Side-chain choices in a minibinder against a thioester dehydrase family protein

The target is a thioester dehydrase family protein from Gammaproteobacteria, possibly a single domain of it. Its binding site combines an exposed strand edge, a neighbouring helix and several loops bearing hydrophobic side chains.

Target sequence: MLPLPPVLERRLDGDALILTLDMVPELAHFQGHFPGNPILPGVAQLDWAARFGAAHFGLSLACKRLEGVKFQALVLPGQVLTLTLCYDAAKGRLHFHFASPRGVHSSGKLALAREAA

Starting minibinder, 94 residues: SVEEKVEKVIEKIKRFVKEFGIEVLVDEEKNTASFRLEPKNLPEFLRRFLRIARKIARMSEEVIELLKKRIKRELGLENPPAHKQILMFFGIPP

Computed backbone of the complex, before any changes:
Amino acid sequence: MLPLPPVLERRLDGDALILTLDMVPELAHFQGHFPGNPILPGVAQLDWAARFGAAHFGLSLACKRLEGVKFQALVLPGQVLTLTLCYDAAKGRLHFHFASPRGVHSSGKLALAREAA
Amino acid sequence: SVEEKVEKVIEKIKRFVKEFGIEVLVDEEKNTASFRLEPKNLPEFLRRFLRIARKIARMSEEVIELLKKRIKRELGLENPPAHKQILMFFGIPP
Repeated sequence: MLPLPPVLERRLDGDALILTLDMVPELAHFQGHFPGNPILPGVAQLDWAARFGAAHFGLSLACKRLEGVKFQALVLPGQVLTLTLCYDAAKGRLHFHFASPRGVHSSGKLALAREAA
Repeated sequence: SVEEKVEKVIEKIKRFVKEFGIEVLVDEEKNTASFRLEPKNLPEFLRRFLRIARKIARMSEEVIELLKKRIKRELGLENPPAHKQILMFFGIPP
């Protein structure tokens, strides 16, 4: 069982990190959610955004707040998602956006501070 | 019974929502909803959430439909966009 989706492509666009993610059926978040009808819970999207964002921008996972979080379309096995991550250092906010050719799946902001040096 | 199964899970959901300050914000002009919460520590928050999600995942369709209705009523989510946001957060099909 995989805790994180395979990264098919990684690129930078200015200060933004853009990841292409493969929603393989072996992902842990699809197992048992639900038999015969696997659907990625929204919390998994938040977890992945935080983990990839923290790794790239050097952030703590001690998250005080999530804001403006919207889930607009279900994430299903076999889909390929584009995750866009930006860090607003002035406000201490990691912005995330999940999309696919079908449209926007989710977006929002996480209050994550930089790791102490 | 169906009622007993739903009661146990809805109480866990209500406690979870209160503990993490989950609020649903409705934009009536755009007919959209978003939410905010205070997870404290994301890995721990995820572990707590997944225990609830696994209980929901083992429920029959009949129990899930009743749970959806109880979530709407018990959390005051009469606004359809707000109800949809909570369901999708838990990975429950709308």

In the starting design, the binder's second strand pairs with the target through backbone hydrogen bonds to Leu66 and Val69. Its second helix lies against target Val43, Asp47 and the loop around His33, while its fourth helix meets target Gly42 and Phe71. Each variant below mutates the binder and is compared with the best design so far. All structures and binding effects come from computation, not measurement.

1. R36G is predicted to be neutral. Binder Arg36, on the second strand, rests against target Arg65, bringing like charges together, whereas glycine only grazes target Leu66 and Glu67. Nearby, the binder loses backbone hydrogen bonds to target Cys63 and Leu61, along with some packing against Leu61. Those losses may offset any relief of repulsion, and the starting design is kept.

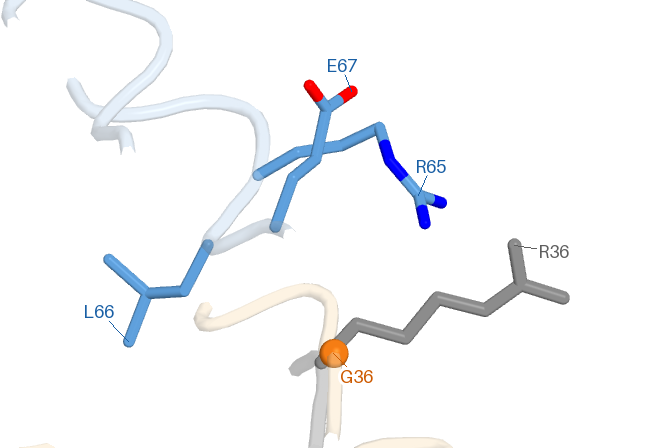
R36G beside target Arg65, Leu66 and Glu67, with the old side chain in gray, the new residue in orange and target residues in blue. The close-ups each come from a single predicted structure, whose polar contacts are dashed; the description keeps to bonds found in a majority of the models.

2. With F35Y + E38Q, predicted affinity falls. On the binder's second strand, Tyr35 retains the contacts of phenylalanine with target Val69 and Phe71 and adds a backbone hydrogen bond to target Gly68. Binder loop residue 38 brushes target Lys64 and Arg65 in both designs. The contacts do not explain the decline, though a hydroxyl in a hydrophobic setting or the loss of negative charge near basic residues could contribute.

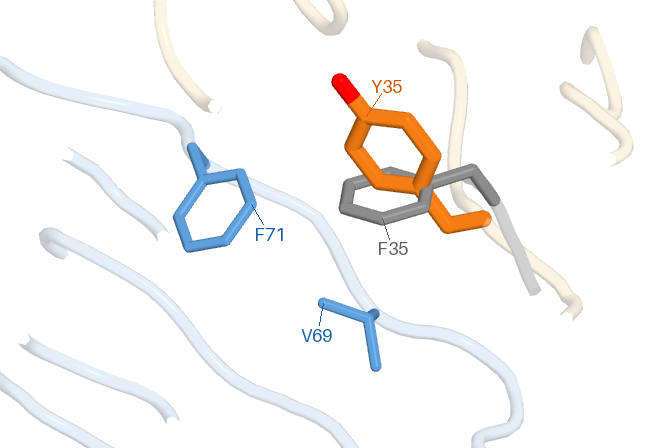
F35Y with target Val69 and Phe71.

3. A57S is expected to leave affinity about the same. Alanine and serine at this position in the binder's second helix both sit against target His33. The contact seems to tolerate a small polar group without profiting from it, and alanine stays.

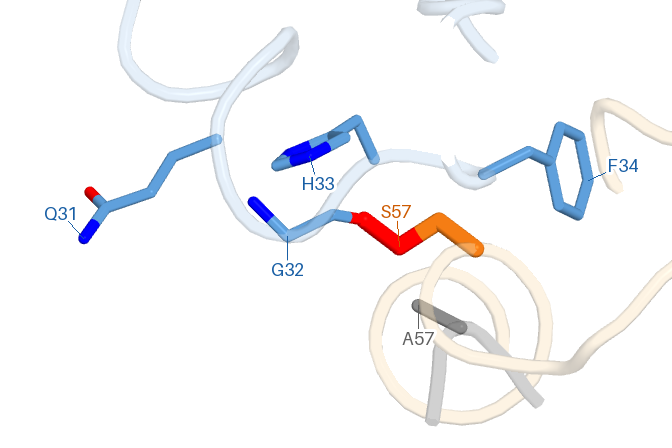
A57S beside target Gln31, Gly32, His33 and Phe34.

4. Predicted affinity holds steady with F49Y. Binder Phe49, in the second helix, lies against target Val43, and tyrosine keeps that contact while also reaching target Pro41. An additional contact need not improve a design, and this mutation is not carried forward.

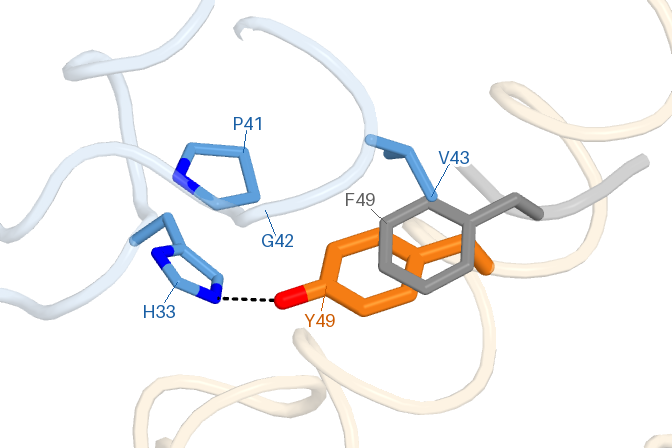
F49Y with target His33, Pro41, Gly42 and Val43.

5. G91L + P93I is predicted to be strongly deleterious. In the binder's terminal loop, Gly91 skims target Phe34, Ile39 and Pro41, while Pro93 nestles against the first two. The variant cannot be placed reliably on the target, so its contacts are unknown. Glycine permits unusual backbone angles and proline restricts them, so bulky replacements may distort the loop, but neither mutation can be blamed individually.

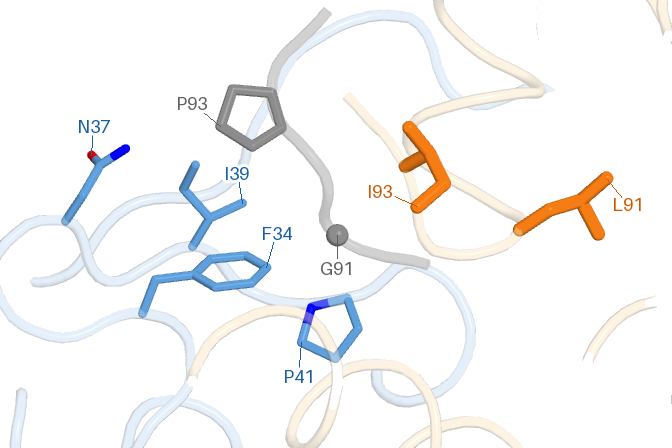
G91L + P93I laid onto the earlier design's pose, with target Phe34, Asn37, Ile39 and Pro41.

6. K40R makes little difference to predicted affinity. This binder loop residue forms a backbone hydrogen bond with target Cys63 as either lysine or arginine. The swap preserves both the charge and the main-chain contact, which probably accounts for the result. The starting design remains the best so far.

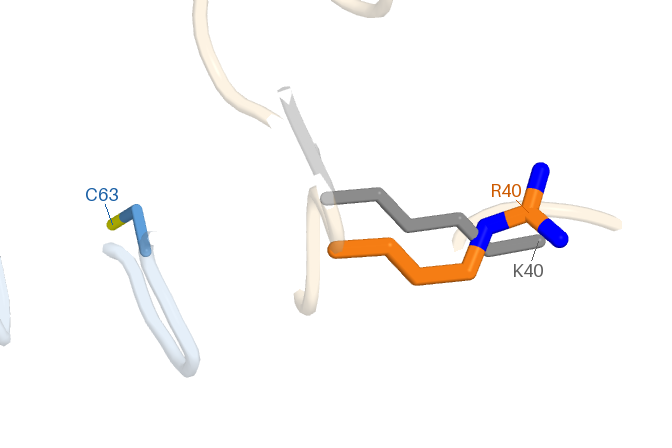
K40R next to target Cys63.

7. With F35I, predicted affinity rises sharply. Binder Phe35 presses against target Val69 and Phe71. Isoleucine keeps the backbone hydrogen bond to Val69 and the contact with Phe71, but gives up the packing against Val69. Side chains branched at the beta carbon favor strand conformations, so isoleucine may support the strand pairing while fitting more easily than an aromatic ring. This variant becomes the best design so far.

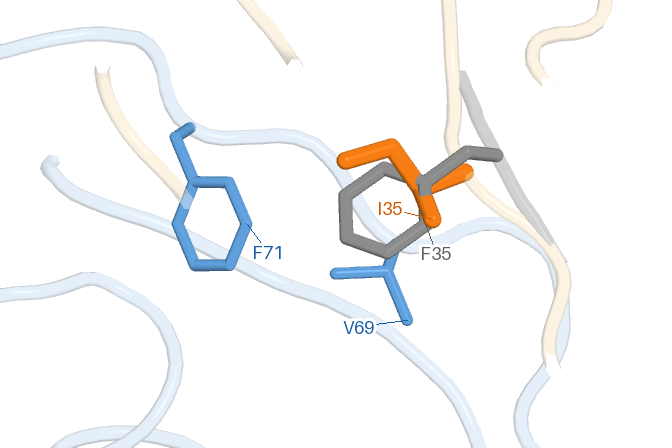
F35I with target Val69 and Phe71.

8. Q85W is expected to reduce affinity greatly. Binder Gln85, in the fourth helix, lies against target Lys70 and Phe71 and hydrogen-bonds to the Phe71 backbone. Tryptophan retains only the packing with Phe71. Elsewhere, binder Arg36 and Ile56 lose their packing against target Arg65 and Phe34, respectively. The large ring apparently cannot replace the slim amide and may displace other parts of the interface, so glutamine stays.

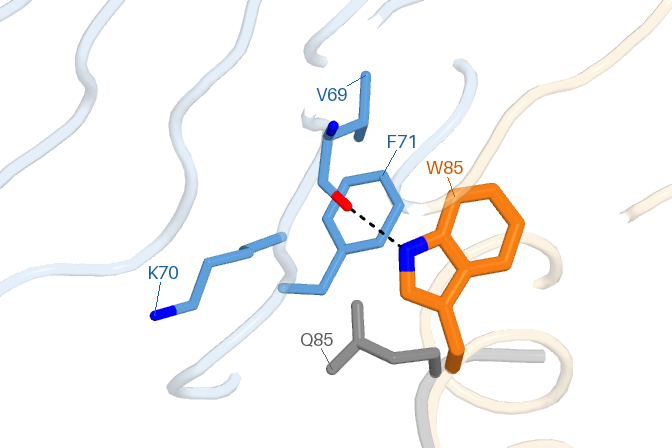
Q85W beside target Val69, Lys70 and Phe71.

9. L37A + R54G is predicted to be beneficial. On the binder's second strand, Ala37 preserves both the backbone hydrogen bond and the packing that leucine makes with target Leu66. Binder Phe45 now reaches Leu66 too, perhaps because the smaller side chain leaves room. Position 54, in the binder's second helix, has no persistent target contact before or after, although an indirect effect cannot be excluded. Both mutations join F35I in the best design so far.

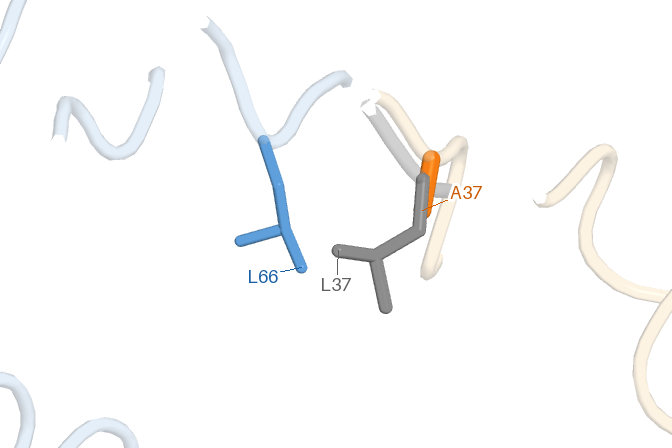
L37A next to target Leu66.

10. L46I leaves predicted affinity essentially unchanged. Binder Leu46, in the second helix, contacts target Asp47, and isoleucine contacts target Val43 as well. The two side chains are alike in size and hydrophobicity and seem to serve equally well here. Leucine is retained.

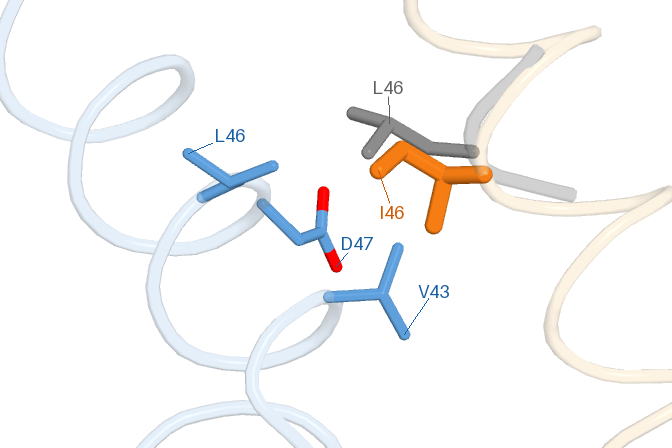
Binder mutation L46I with the target's Val43, Leu46 and Asp47.

11. For A37P + Q85M, predicted affinity falls steeply. Binder Ala37 and Gln85 hydrogen-bond to the backbone of target Leu66 and Phe71, respectively, but the variant yields no dependable binding arrangement to compare. Proline lacks the backbone NH used in strand pairing, and methionine lacks the amide of glutamine. Either could remove an anchor, and the pair is discarded.

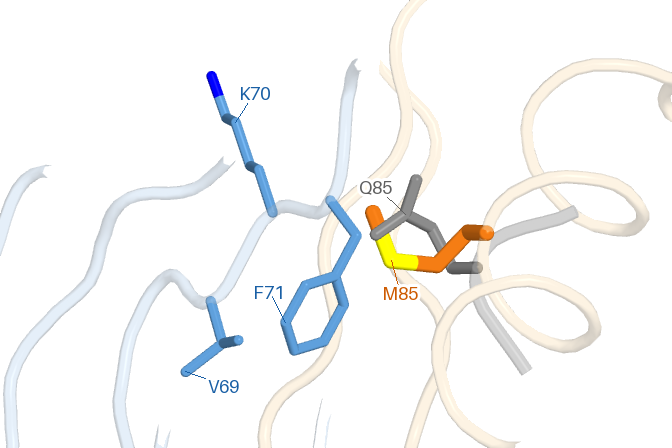
Q85M with target Val69, Lys70 and Phe71.

12. M59A is predicted to be neutral. Met59, in a binder loop, makes only glancing contact with target Phe34, and alanine has no lasting contact at all. Binder Ile64 also loses its packing against Phe34. These contacts appear to contribute little, and the mutation is not kept.

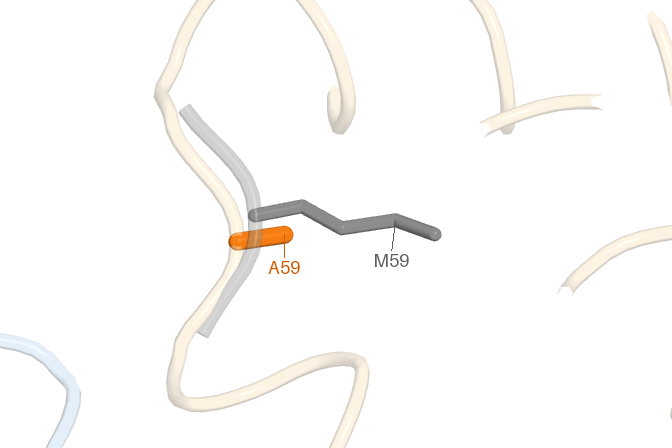
M59A, with no target residue close enough to be drawn.

13. A37E + F90Y is expected to reduce affinity by a wide margin. Binder Ala37 sits against target Leu66, while binder Phe90, in the fourth helix, just reaches target Pro41. The variant's placement is too uncertain to assign new contacts. A carboxylate beside hydrophobic Leu66 would plausibly be costly, but the added tyrosine hydroxyl may also matter. Neither mutation goes forward.

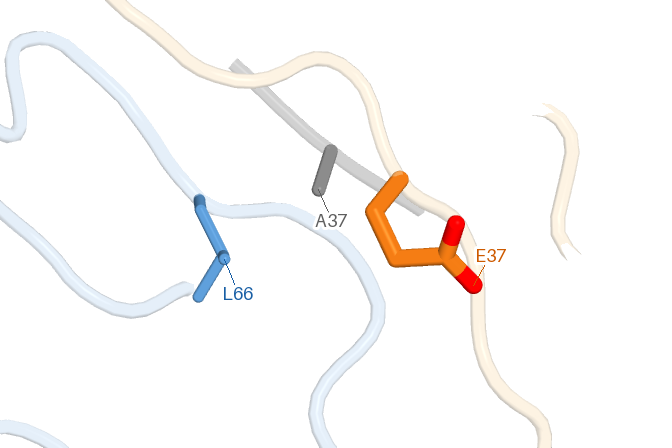
A37E next to target Leu66.

14. With N41S, predicted affinity hardly moves. Binder Asn41, in the loop before the second helix, lightly touches target Leu61, and serine also brushes target Cys63. Farther away, binder Ala57 gains contact with target Gly32, and the backbone of binder Gly91 hydrogen-bonds to target His33. These additions bring no evident advantage, so asparagine stays.

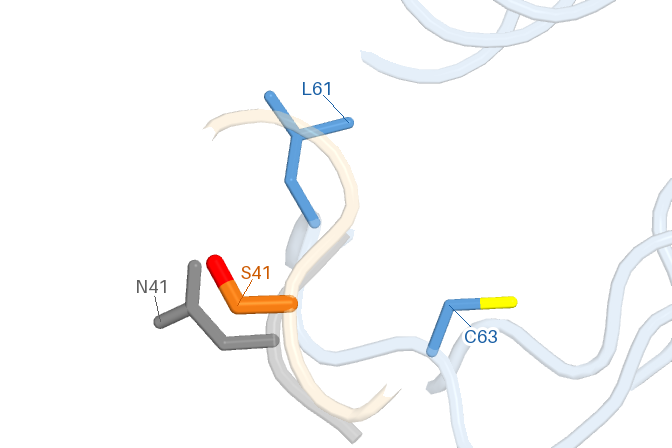
N41S with target Leu61 and Cys63.

15. F49G is expected to enhance affinity. Binder Phe49 rests against target Val43, which glycine scarcely reaches. However, its neighbours in the second helix gain contacts: binder Leu46 with the target's own Leu46, Leu50 with target Asp47, and Ala53 with target Pro41. Binder Ile64 and Pro93 lose their packing against target Phe34. Although glycine usually destabilizes a helix, removing the ring may let this one settle closer to the target, as the similarly bulky tyrosine would not. The variant becomes the best design so far.

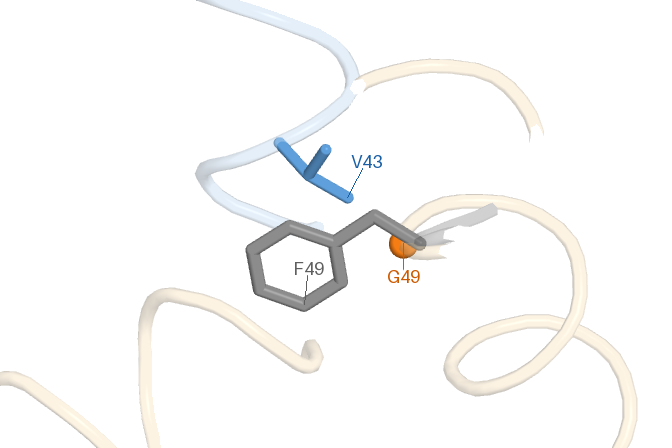
F49G next to target Val43.

16. R36F + M59W has a neutral predicted effect. Binder Phe36 removes the positive charge near target Arg65 and lies along target Glu67 and Gly68, while Trp59, like methionine, only grazes target Phe34. Elsewhere the binder gains hydrogen bonds to target Gly68 and His33 and packing with His29, but its Ser60 loses contact with Phe34. As with R36G, removing the like charge brings no net gain, and the pair is not adopted.

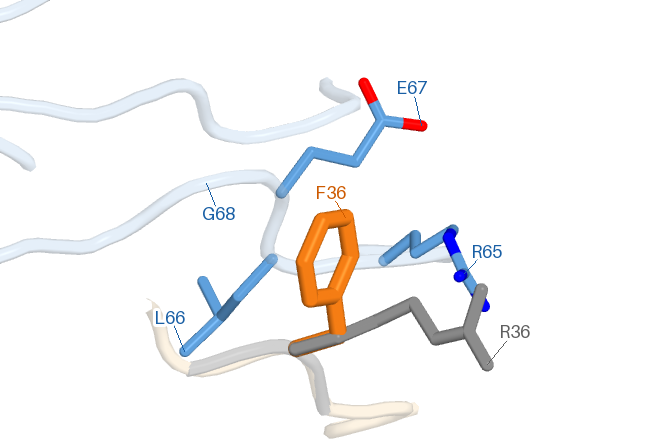
R36F beside target Arg65, Leu66, Glu67 and Gly68.

17. H83F is not expected to alter affinity appreciably. Neither side chain at this position in the binder's fourth helix makes sustained contact with the target, so the added hydrophobic surface presumably has no partner. Binder Ser60 again loses its packing against target Phe34 without apparent cost. Histidine is kept.

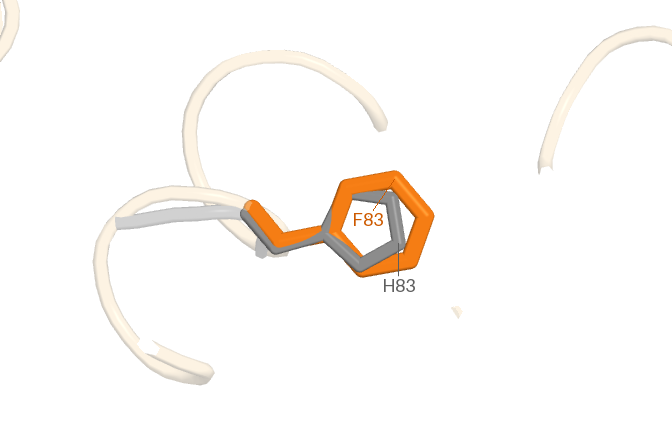
H83F, with no target residue near enough to be drawn.

18. Predicted affinity stays level with E38N. In the best design so far, binder loop residue Glu38 forms a salt bridge with target Arg65, whereas the shorter, uncharged asparagine merely skims target Lys64 and Arg65. Water competes well for charged groups, which may explain why the bridge seems dispensable. The mutation is not carried forward.

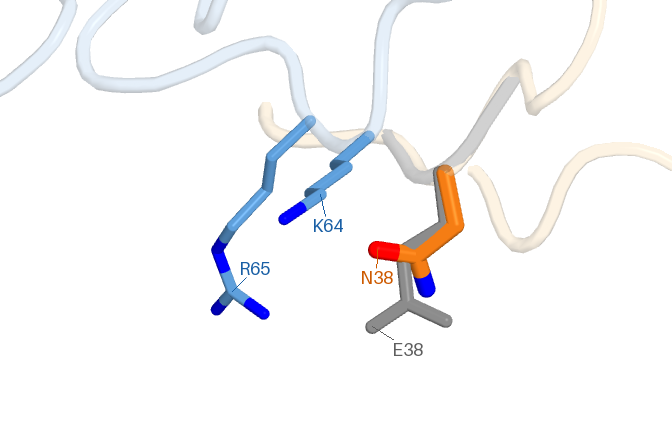
E38N with target Lys64 and Arg65.

The best design overall is variant 15, which carries F35I + L37A + F49G + R54G. Its predicted affinity is far above that of the starting design, and its interface is modelled with confidence.

Final sequence: SVEEKVEKVIEKIKRFVKEFGIEVLVDEEKNTASIRAEPKNLPEFLRRGLRIAGKIARMSEEVIELLKKRIKRELGLENPPAHKQILMFFGIPP

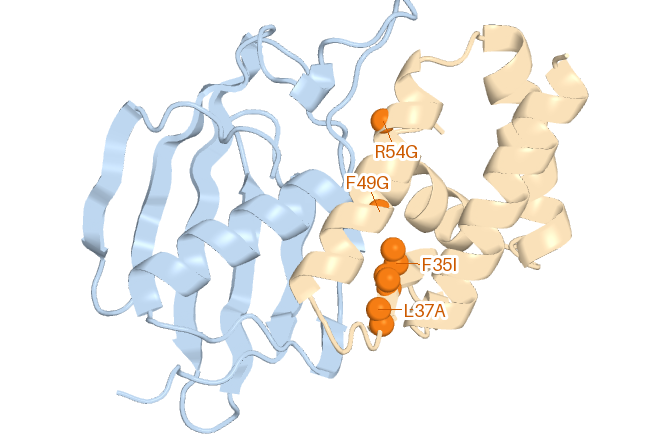
The whole final complex, with the target in pale blue, the binder in pale orange and the side chains that differ from the start as orange spheres.

Against this target, the predictions favor a binder strand that pairs with target Leu66 and Val69 and presents compact hydrophobic side chains. Isoleucine at binder position 35 has the clearest support, while alanine at 37 is favored in combination with Gly54. In the binder's second helix, they favor glycine over an aromatic ring at 49, with aliphatic residues at 46, 50 and 53 covering the target from Pro41 to Asp47. In the fourth helix, they favor keeping Gln85 and its hydrogen bond to the backbone of target Phe71. Binder Met88 and Phe89 add hydrophobic packing around Phe71 and backbone bonds to target Gly42, although no variant tests them.

The predictions argue against tryptophan at binder position 85. With less certainty, because the mutations come in pairs, they also disfavor tyrosine at 35, proline or glutamate at 37, methionine at 85 and bulky replacements for Gly91 and Pro93. Adjusting charge near target Arg65 or adding peripheral contacts offers little predicted benefit. What the predictions favor is intact hydrogen bonding to the target's backbone, surrounded by hydrophobic side chains small enough to let the strand and helices fit closely.